User: The target is a VRR-NUC domain-containing protein, possibly just one domain of it. Where does this antibody Fv sit on it?

Target: MREAVVENKLRNATKQRGGIALKFTSPGLAGVPDRLIILPGEKYAFVEVKRPGGKTRPIQKIRHQQLRNLGCKVYILDHPDNITDILNEIQAV

Starting Fv: VH: EVQLVQSGAEVKKPGSSVKVSCKASGGDDTQPKYSWVRQAPGQGLEWMGGISTTLGTANYAQKFQGRVTITADESTSTAYMELSSLRSEDTAVYYCARYDLYGPYAVSWGQGTLVTVSS VL: NFMLTQPHSVSESPGKTVTISCTRSSGNIGDDSVYWYQQRPGSAPTTVIYRGSDRPSGVPDRFSGSIDSSSNSASLTISGLKTEDEADYYCQSSDYRRRVAVFGGGTKLTVL

A model of the two together, with the target as the first chain:
């Protein structure tokens, strides 16, 4: 399964909850998560999308920890079956 | 595969408190959630509460609200459950269970901790 | 919160197939992941099915899980029953709105 398939399923599931899955980029700052998920009620988190079995790169681990230190939530999604659990956690914030 | 090792059996008097630990080993780059589940003699499994380490918040079954505190220490990969104001009906085996939102997805179970509450 | 209802006991002969039901009282069974646990006497539970239908490594393929939205239930099916399958079986799901887990009452499987 390709990463794009996982990402499309995340975007669609987010839309079904009335949210958006914005593509997140930061020119000049490597390793940021792929998506910023925003759900109704100002519920948000960053999501790094991987193909099944994919591993986080060292620069991504650094960036994720940096975001977590600032109080943000960062999830890693490597299979579409975990989308529901991740979105449920984001909504519960 | 993640393995969970719980603290040893305890004998407690009514009105006291108990704190059970659950240490996880294994795993890399994880997003764990822990649950605490108890089983009284001859009875089924009863969920007490859990904690999402990503959210940093615990949630409790209504029955235990106010008596149970669940925490996690990410630096030691250890979850804790403290149950206060113990009664004889709290005599049970207490299990921790761990679920990760990334990597292997199966729930891992600790070996259980017998807590006996007697006068 | 919703309840998960399981039969108290089921029995079947070695080599046959048994199905253990887990019916959700309100809301939709398909909205949350469903887990199945096996507990042999004197032992900690072990996971036999996660996310409704997936098997952990080491669980035989004669264990299968399914979701039936029309009856609002999950099922654990064990084919080719062996005497070692004699255990208590629990289903578990979540009420994500209340952020709590819900366990079924458990089913004692006897292999005769």
């Amino acid at each position: 399964m390709r990463e794009a398939v996982v990402e499309n399923k995340l975007r669609n599931a987010t839309k079904q909850r009335g949210g958006i899955a914005l593509k997140f980029t930061s020119p000049g700052l490597a390793g940021v998560p792929d998506r910023l998920i925003i759900l109704p009620g100002e519920k948000y988190a960053f999501v790094e999308v991987k193909r099944p079995g994919g591993k986080t790169r060292p620069i991504q681990k650094i960036r994720h920890q940096q975001l977590r230190n600032l109080g943000c939530k960062v999830y890693i999604l490597d299979h579409p079956d975990n989308i529901t659990d991740i979105l449920n956690e984001i909504q519960a914030v | 595969e993640v393995q969970l090792v719980q603290s040893g059996a305890e004998v407690k008097k009514p009105g006291s408190s108990v704190k059970v630990s659950c240490k996880a080993s294994g795993g890399d780059d994880t997003q764990p959630k822990y649950s605490w589940v108890r089983q009284a003699p001859g009875q089924g499994l009863e969920w007490m509460g859990g904690i999402s380490t990503t959210l940093g918040t615990a949630n409790y079954a209504q029955k235990f609200q106010g008596r149970v505190t669940i925490t996690a220490d990410e630096s030691t990969s250890t979850a804790y459950m403290e149950l206060s104001s113990l009664r004889s009906e709290d005599t049970a085996v207490y299990y921790c269970a761990r679920y990760d939102l990334y990597g292997p997805y199966a729930v891992s179970w600790g070996q259980g901790t017998l807590v006996t509450v007697s006068s | 919160n919703f309840m998960l209802t399981q039969p108290h006991s089921v029995s079947e002969s070695p080599g046959k197939t048994v199905t253990i039901s887990c019916t959700r009282s309100s809301g939709n069974i398909g909205d949350d992941s469903v887990y199945w646990y096996q507990q042999r006497p004197g032992s900690a539970p072990t996971t036999v099915i996660y996310r409704g239908s997936d098997r952990p490594s080491g669980v035989p393929d004669r264990f299968s899980g399914s979701i039936d939205s029309s009856s609002n239930s999950a099922s654990l099916t064990i084919s080719g029953l062996k005497t070692e399958d004699e255990a208590d079986y629990y289903c578990q799901s979540s009420d994500y709105r209340r952020r709590v887990a819900v366990f079924g009452g458990g089913t004692k499987l006897t292999v005769l």

Advisor: The site spans the target's K73–I76 strand, the helix running from D81 toward A92, and nearby loop residues including G54, T56 and D78. All structures and binding effects here are inferred by computation, not observed. Binder residues are marked HC (heavy chain) or LC (light chain), unmarked residues are the target's, and numbering is sequential along each chain. Each variant is compared with the parent sequence, the best design so far, and replaces it only by scoring above it.

User: What does HC Y102D do in CDR-H3?

Advisor: It scores far below the parent sequence. Tyrosine lies against I76 and D78 and hydrogen-bonds to the G54 backbone. The aspartate cannot be placed reliably, but it plausibly gives up that packing and brings negative charge near D78.

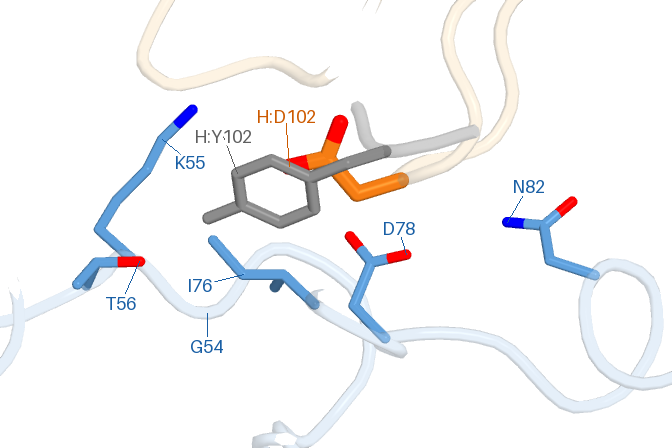
HC Y102D near G54, I76 and D78, with the old side chain gray, the new one orange and target residues blue. Only one of the repeated predictions is pictured each time, with dashes for its possible hydrogen bonds; the discussion ignores those that don't recur across predictions.

User: And HC L55P in CDR-H2?

Advisor: Predicted binding is weaker. Leucine rests against K73 and E89. The proline's placement is uncertain, though its ring may both shorten the reach and constrain the loop.

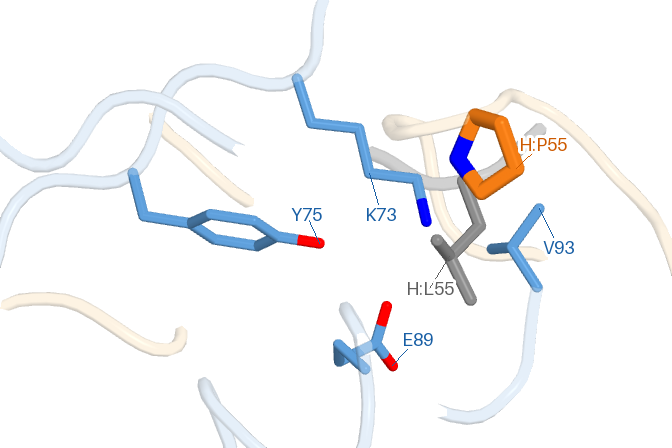
HC L55P beside target K73, Y75, E89 and V93.

User: How does HC L101Y in CDR-H3 fare?

Advisor: It scores about level with the parent sequence. Tyrosine keeps leucine's contacts with Y75 and D85 and its backbone hydrogen bond to N82, while reaching I86 and bonding to E89. Elsewhere, LC Y35 gains a hydrogen bond to D85 and HC D29 loses its bond to T56, so the changes may offset each other.

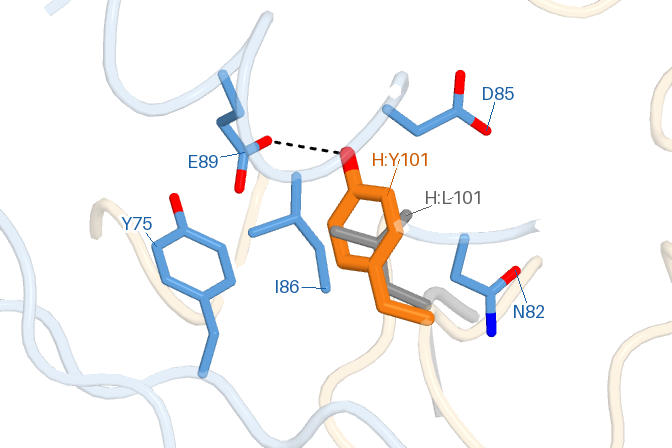
HC L101Y among target Y75, N82, D85, I86 and E89.

User: What about HC Q31N in CDR-H1?

Advisor: The mutation is computed to be unfavorable. Glutamine lies along Y75 and I76 and hydrogen-bonds to the I76 backbone. The shorter asparagine may reach the strand less easily in this parent sequence, but there is no dependable structure to confirm that.

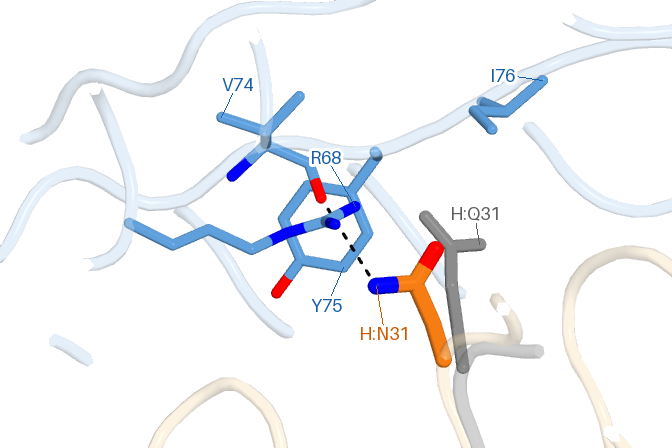
HC Q31N beside target V74, Y75 and I76.

User: What happens with HC Y102R?

Advisor: Predicted binding is stronger, and this becomes the parent sequence. Arginine preserves the hydrogen bond to the G54 backbone and the packing against I76 and D78, and adds a salt bridge to D78. Its long, positively charged side chain seems suited to a hydrophobic residue beside an acid. HC Y99 also comes into contact with D85, and the HC L55 backbone bonds to K73.

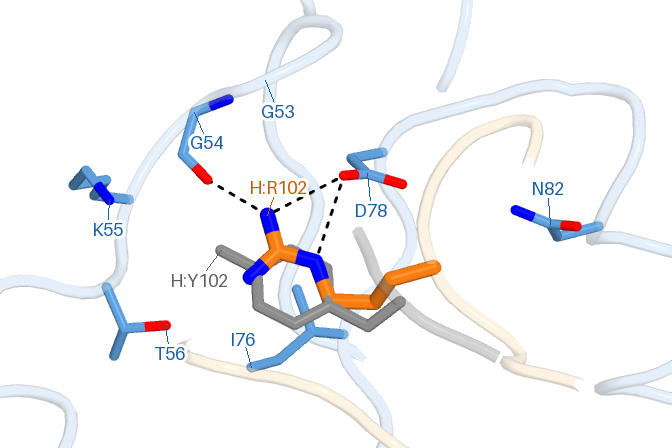
HC Y102R near target G54, I76 and D78.

User: And HC R102A?

Advisor: It is predicted to destabilize the complex greatly. Alanine only grazes I76, D78 and N82, giving up the salt bridge, the G54 bond and most of the packing. A methyl group is probably too small for this space.

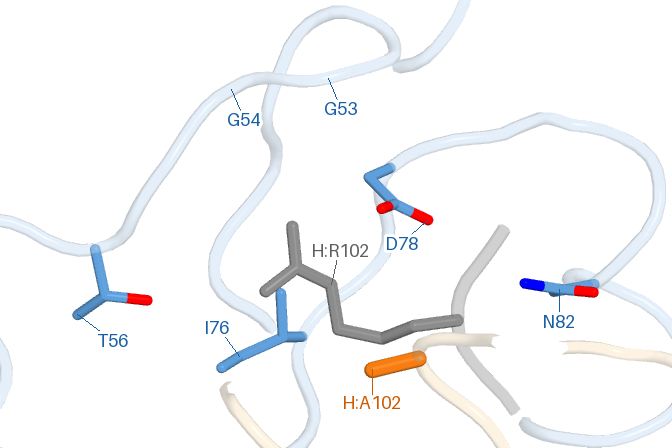
HC R102A near target G54, I76, D78 and N82.

User: How does HC L101I compare?

Advisor: Predicted binding is essentially unchanged. Isoleucine loses contact with E89 but still meets Y75, D85 and I86 and keeps the backbone bond to N82. This patch apparently accepts either branching pattern.

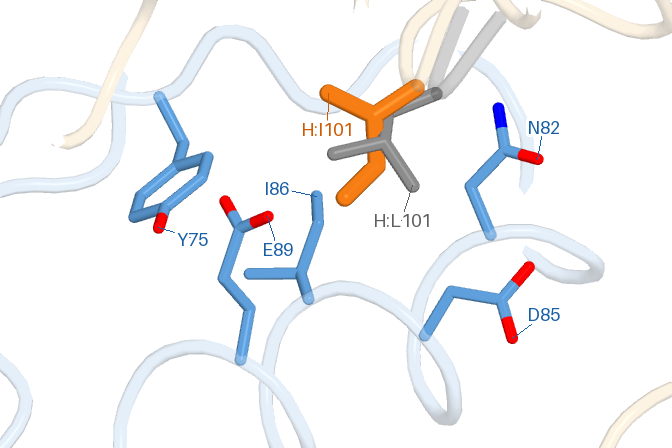
HC L101I among target Y75, N82, D85, I86 and E89.

User: What about LC R99S in CDR-L3?

Advisor: It is computed to be about neutral. Arginine leans on A92, whereas serine hardly reaches it, suggesting that this contact at the helix end contributes little.

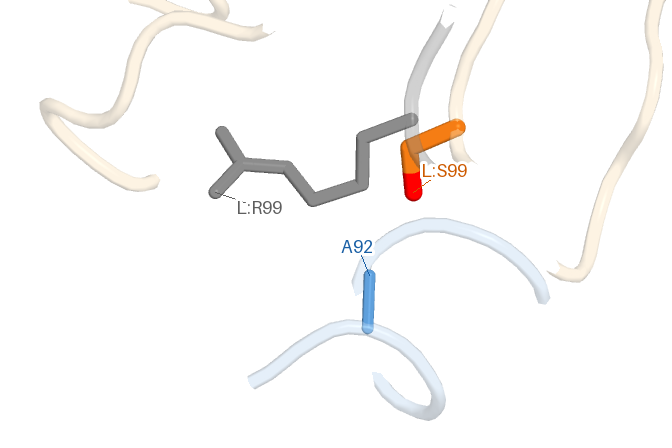
LC R99S beside target A92.

User: What does HC Q31V do?

Advisor: Predicted binding is much weaker. Valine has no amide to replace glutamine's hydrogen bond to the I76 backbone, and its short, branched shape may fit poorly along Y75. This is chemical reasoning only, since its position is unresolved.

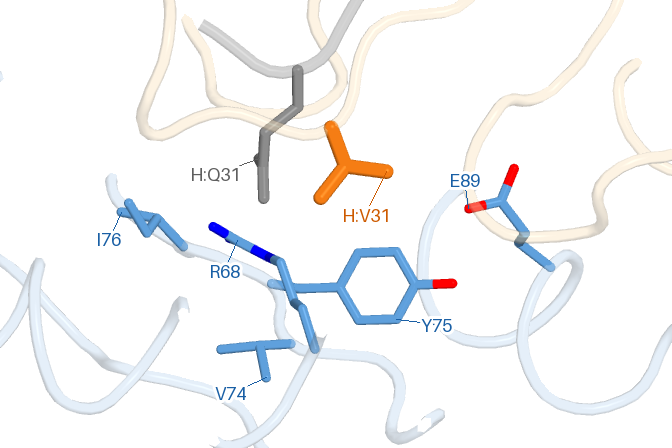
HC Q31V beside target V74, Y75 and I76.

User: And HC R102I?

Advisor: This variant scores above the parent sequence and replaces it. Isoleucine retains only the packing against I76, without the D78 salt bridge or G54 bond. Elsewhere, HC L55 reaches V93 and the LC D31 backbone bonds to N88. Covering I76 may matter more than pairing charges, though the local contacts do not fully explain the gain.

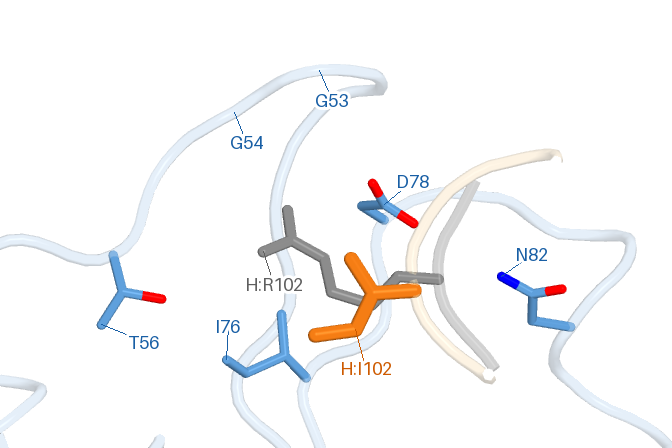
HC R102I near target G54, I76 and D78.

User: How does HC D29L + HC L101F fare?

Advisor: The pair is computed to be strongly unfavorable. In CDR-H1, aspartate hydrogen-bonds to T56 and forms a salt bridge with K61, while leucine makes no lasting contact. Phenylalanine keeps the contacts of HC L101 and adds E89. The lost polar contacts are a plausible cause, but neither mutation is tested alone.

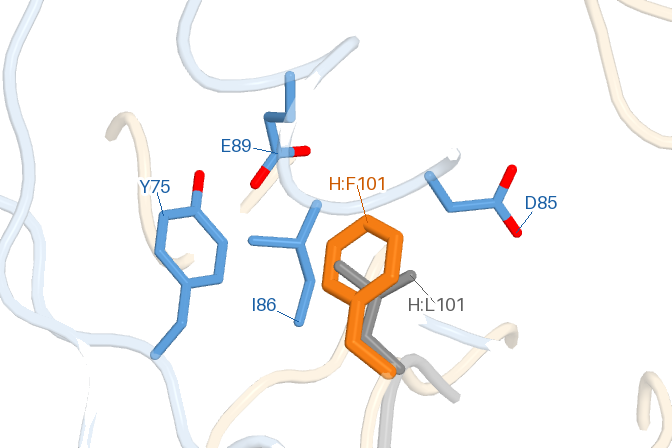
HC L101F among target Y75, D85, I86 and E89.

User: What about HC D29T + LC R51K?

Advisor: Together they score below the parent sequence. Threonine lets go of T56 and K61. In CDR-L2, lysine keeps arginine's D85 salt bridge and N82 hydrogen bond, but loses the bond to the D81 backbone and the packing against N82. Either mutation could be responsible.

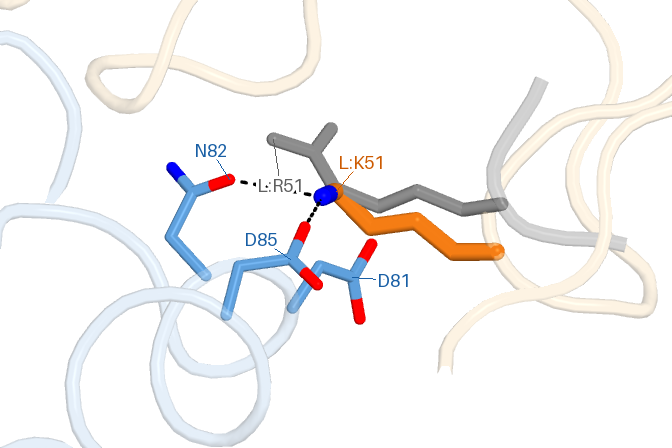
LC R51K beside target D81, N82 and D85.

User: And HC T54V + HC I102R?

Advisor: The pair is predicted to stabilize the complex, and both mutations are carried forward. Arginine restores the G54 bond and D78 salt bridge, while valine in CDR-H2 sits against Y75 as threonine does. Only HC T54V separates this variant from the earlier, lower-scoring parent sequence with HC R102, which points to valine as the gain. Exchanging a hydroxyl for a methyl probably suits the aromatic ring.

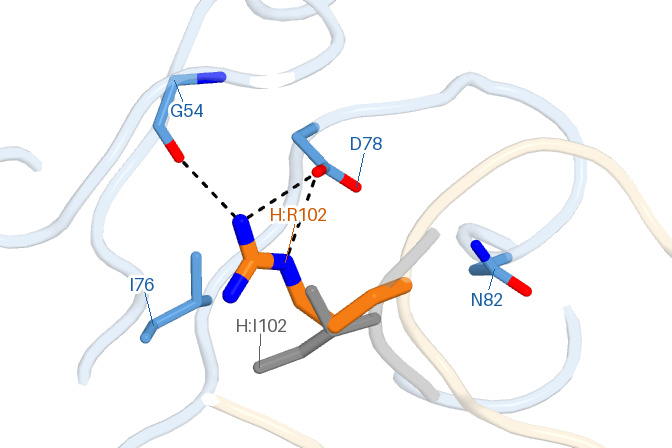
HC I102R near target G54, I76, D78 and N82.

User: What does LC D54N do in CDR-L2?

Advisor: It weakens predicted binding. Aspartate has no persistent target contact in the parent sequence, and asparagine merely brushes D81. Removing a negative charge near an acid might seem helpful, and the contacts do not explain the decline.

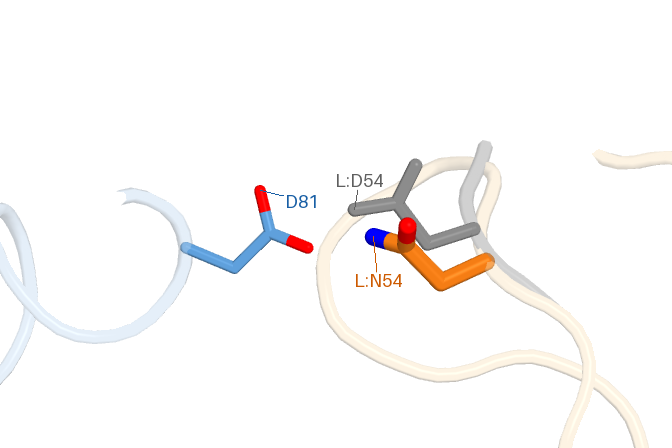
LC D54N near target D81, with the old binder overlaid on the new pose.

User: How about HC G103Q in CDR-H3?

Advisor: The variant scores far below the parent sequence. Glycine's backbone hydrogen-bonds to D78 and N82, whereas glutamine only skims N82. A side chain here probably prevents the loop from approaching closely, even though the HC R102 backbone picks up a bond to N82.

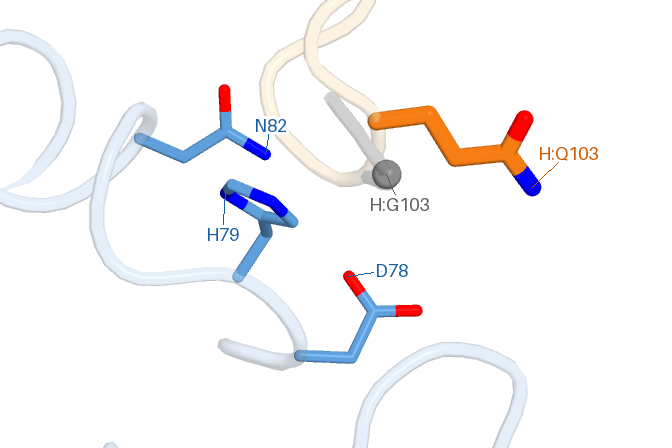
HC G103Q beside target D78, H79 and N82.

User: What happens with HC L101H?

Advisor: It is computed to be highly unfavorable. Histidine keeps the contacts with Y75, I86 and N82 and even adds hydrogen bonds to D85 and E89, so contacts alone do not account for it. Burying a polar imidazole may cost more than those bonds return, whereas leucine, isoleucine and tyrosine offer more nonpolar surface.

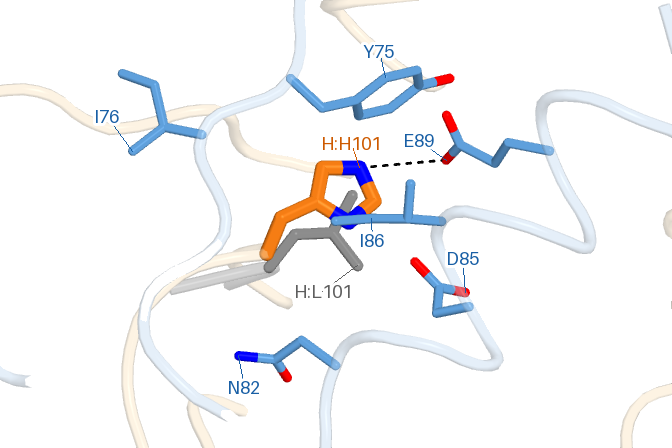
HC L101H among target Y75, N82, D85, I86 and E89.

User: What does HC Q31N do in the current parent sequence?

Advisor: Predicted binding stays about the same. Asparagine loses packing against I76 but holds its backbone hydrogen bond to that residue and the Y75 contact, while HC V54 gains contact with K73. The same mutation is computed to be unfavorable in the starting design, so its effect seems to depend on the surrounding residues.

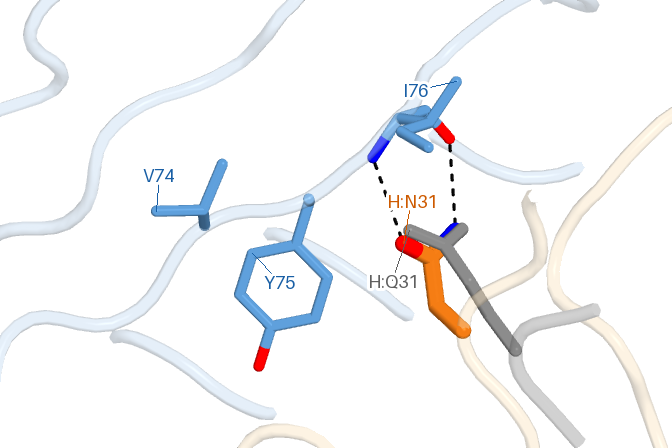
HC Q31N beside target V74, Y75 and I76.

User: And HC Q31W + LC Y50N?

Advisor: This combination is predicted to destabilize the complex severely. Tryptophan spreads across R68, Y75 and I76 but lacks the bond to the I76 backbone. The framework residue LC Y50 touches and hydrogen-bonds to D81, and asparagine sustains neither contact. The salt bridge from HC K33 to E89 and the contacts of HC Y99 with D85 also disappear. The effects of the two mutations cannot be separated.

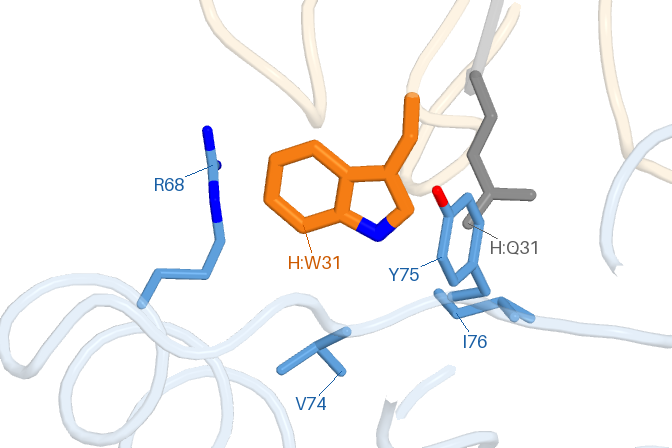
HC Q31W beside target R68, V74, Y75 and I76.

User: Which design is best overall?

Advisor: The design carrying HC T54V + HC Y102R relative to the start. It scores far above the starting Fv, and its interface is predicted with confidence.

Final Fv: VH: EVQLVQSGAEVKKPGSSVKVSCKASGGDDTQPKYSWVRQAPGQGLEWMGGISTVLGTANYAQKFQGRVTITADESTSTAYMELSSLRSEDTAVYYCARYDLRGPYAVSWGQGTLVTVSS VL: NFMLTQPHSVSESPGKTVTISCTRSSGNIGDDSVYWYQQRPGSAPTTVIYRGSDRPSGVPDRFSGSIDSSSNSASLTISGLKTEDEADYYCQSSDYRRRVAVFGGGTKLTVL

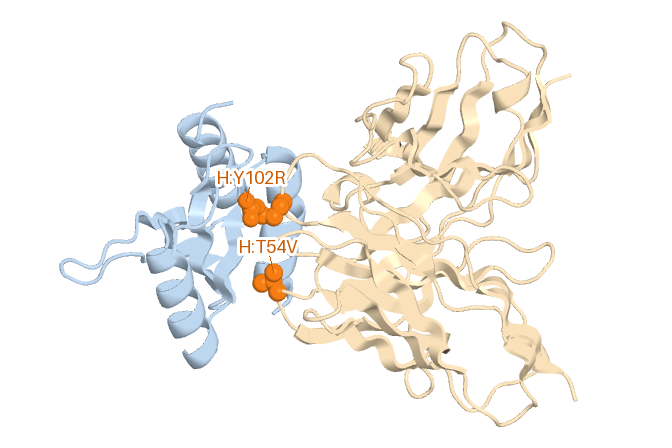
The whole final complex, with the target pale blue, the binder pale orange and the side chains that differ from the start as orange spheres.

User: What does this target want from a binder?

Advisor: The predictions favor nonpolar packing over Y75, I76 and I86, surrounded by polar partners for the target's acids. CDR-H3 is central: HC 101 suits leucine, with isoleucine or tyrosine tolerated; HC 102 needs enough bulk to cover I76, with arginine and isoleucine both scoring above tyrosine; and HC 103 favors glycine, whose backbone meets D78 and N82. Along the strand, they favor valine at HC 54, leucine at HC 55 and an amide at HC 31, most consistently glutamine.

In the modelled complex, HC K33 and HC S52 engage E89, HC Y99 and LC R51 engage D85, and HC Y105 and LC Y50 engage D81, though none of these is varied alone. LC 99 appears more permissive.

The predictions disfavor aspartate or alanine at HC 102, histidine at HC 101, glutamine at HC 103, valine at HC 31, proline at HC 55 and asparagine at LC 54. They also suggest keeping HC D29, LC Y50 and LC R51, although that evidence comes only from paired mutations.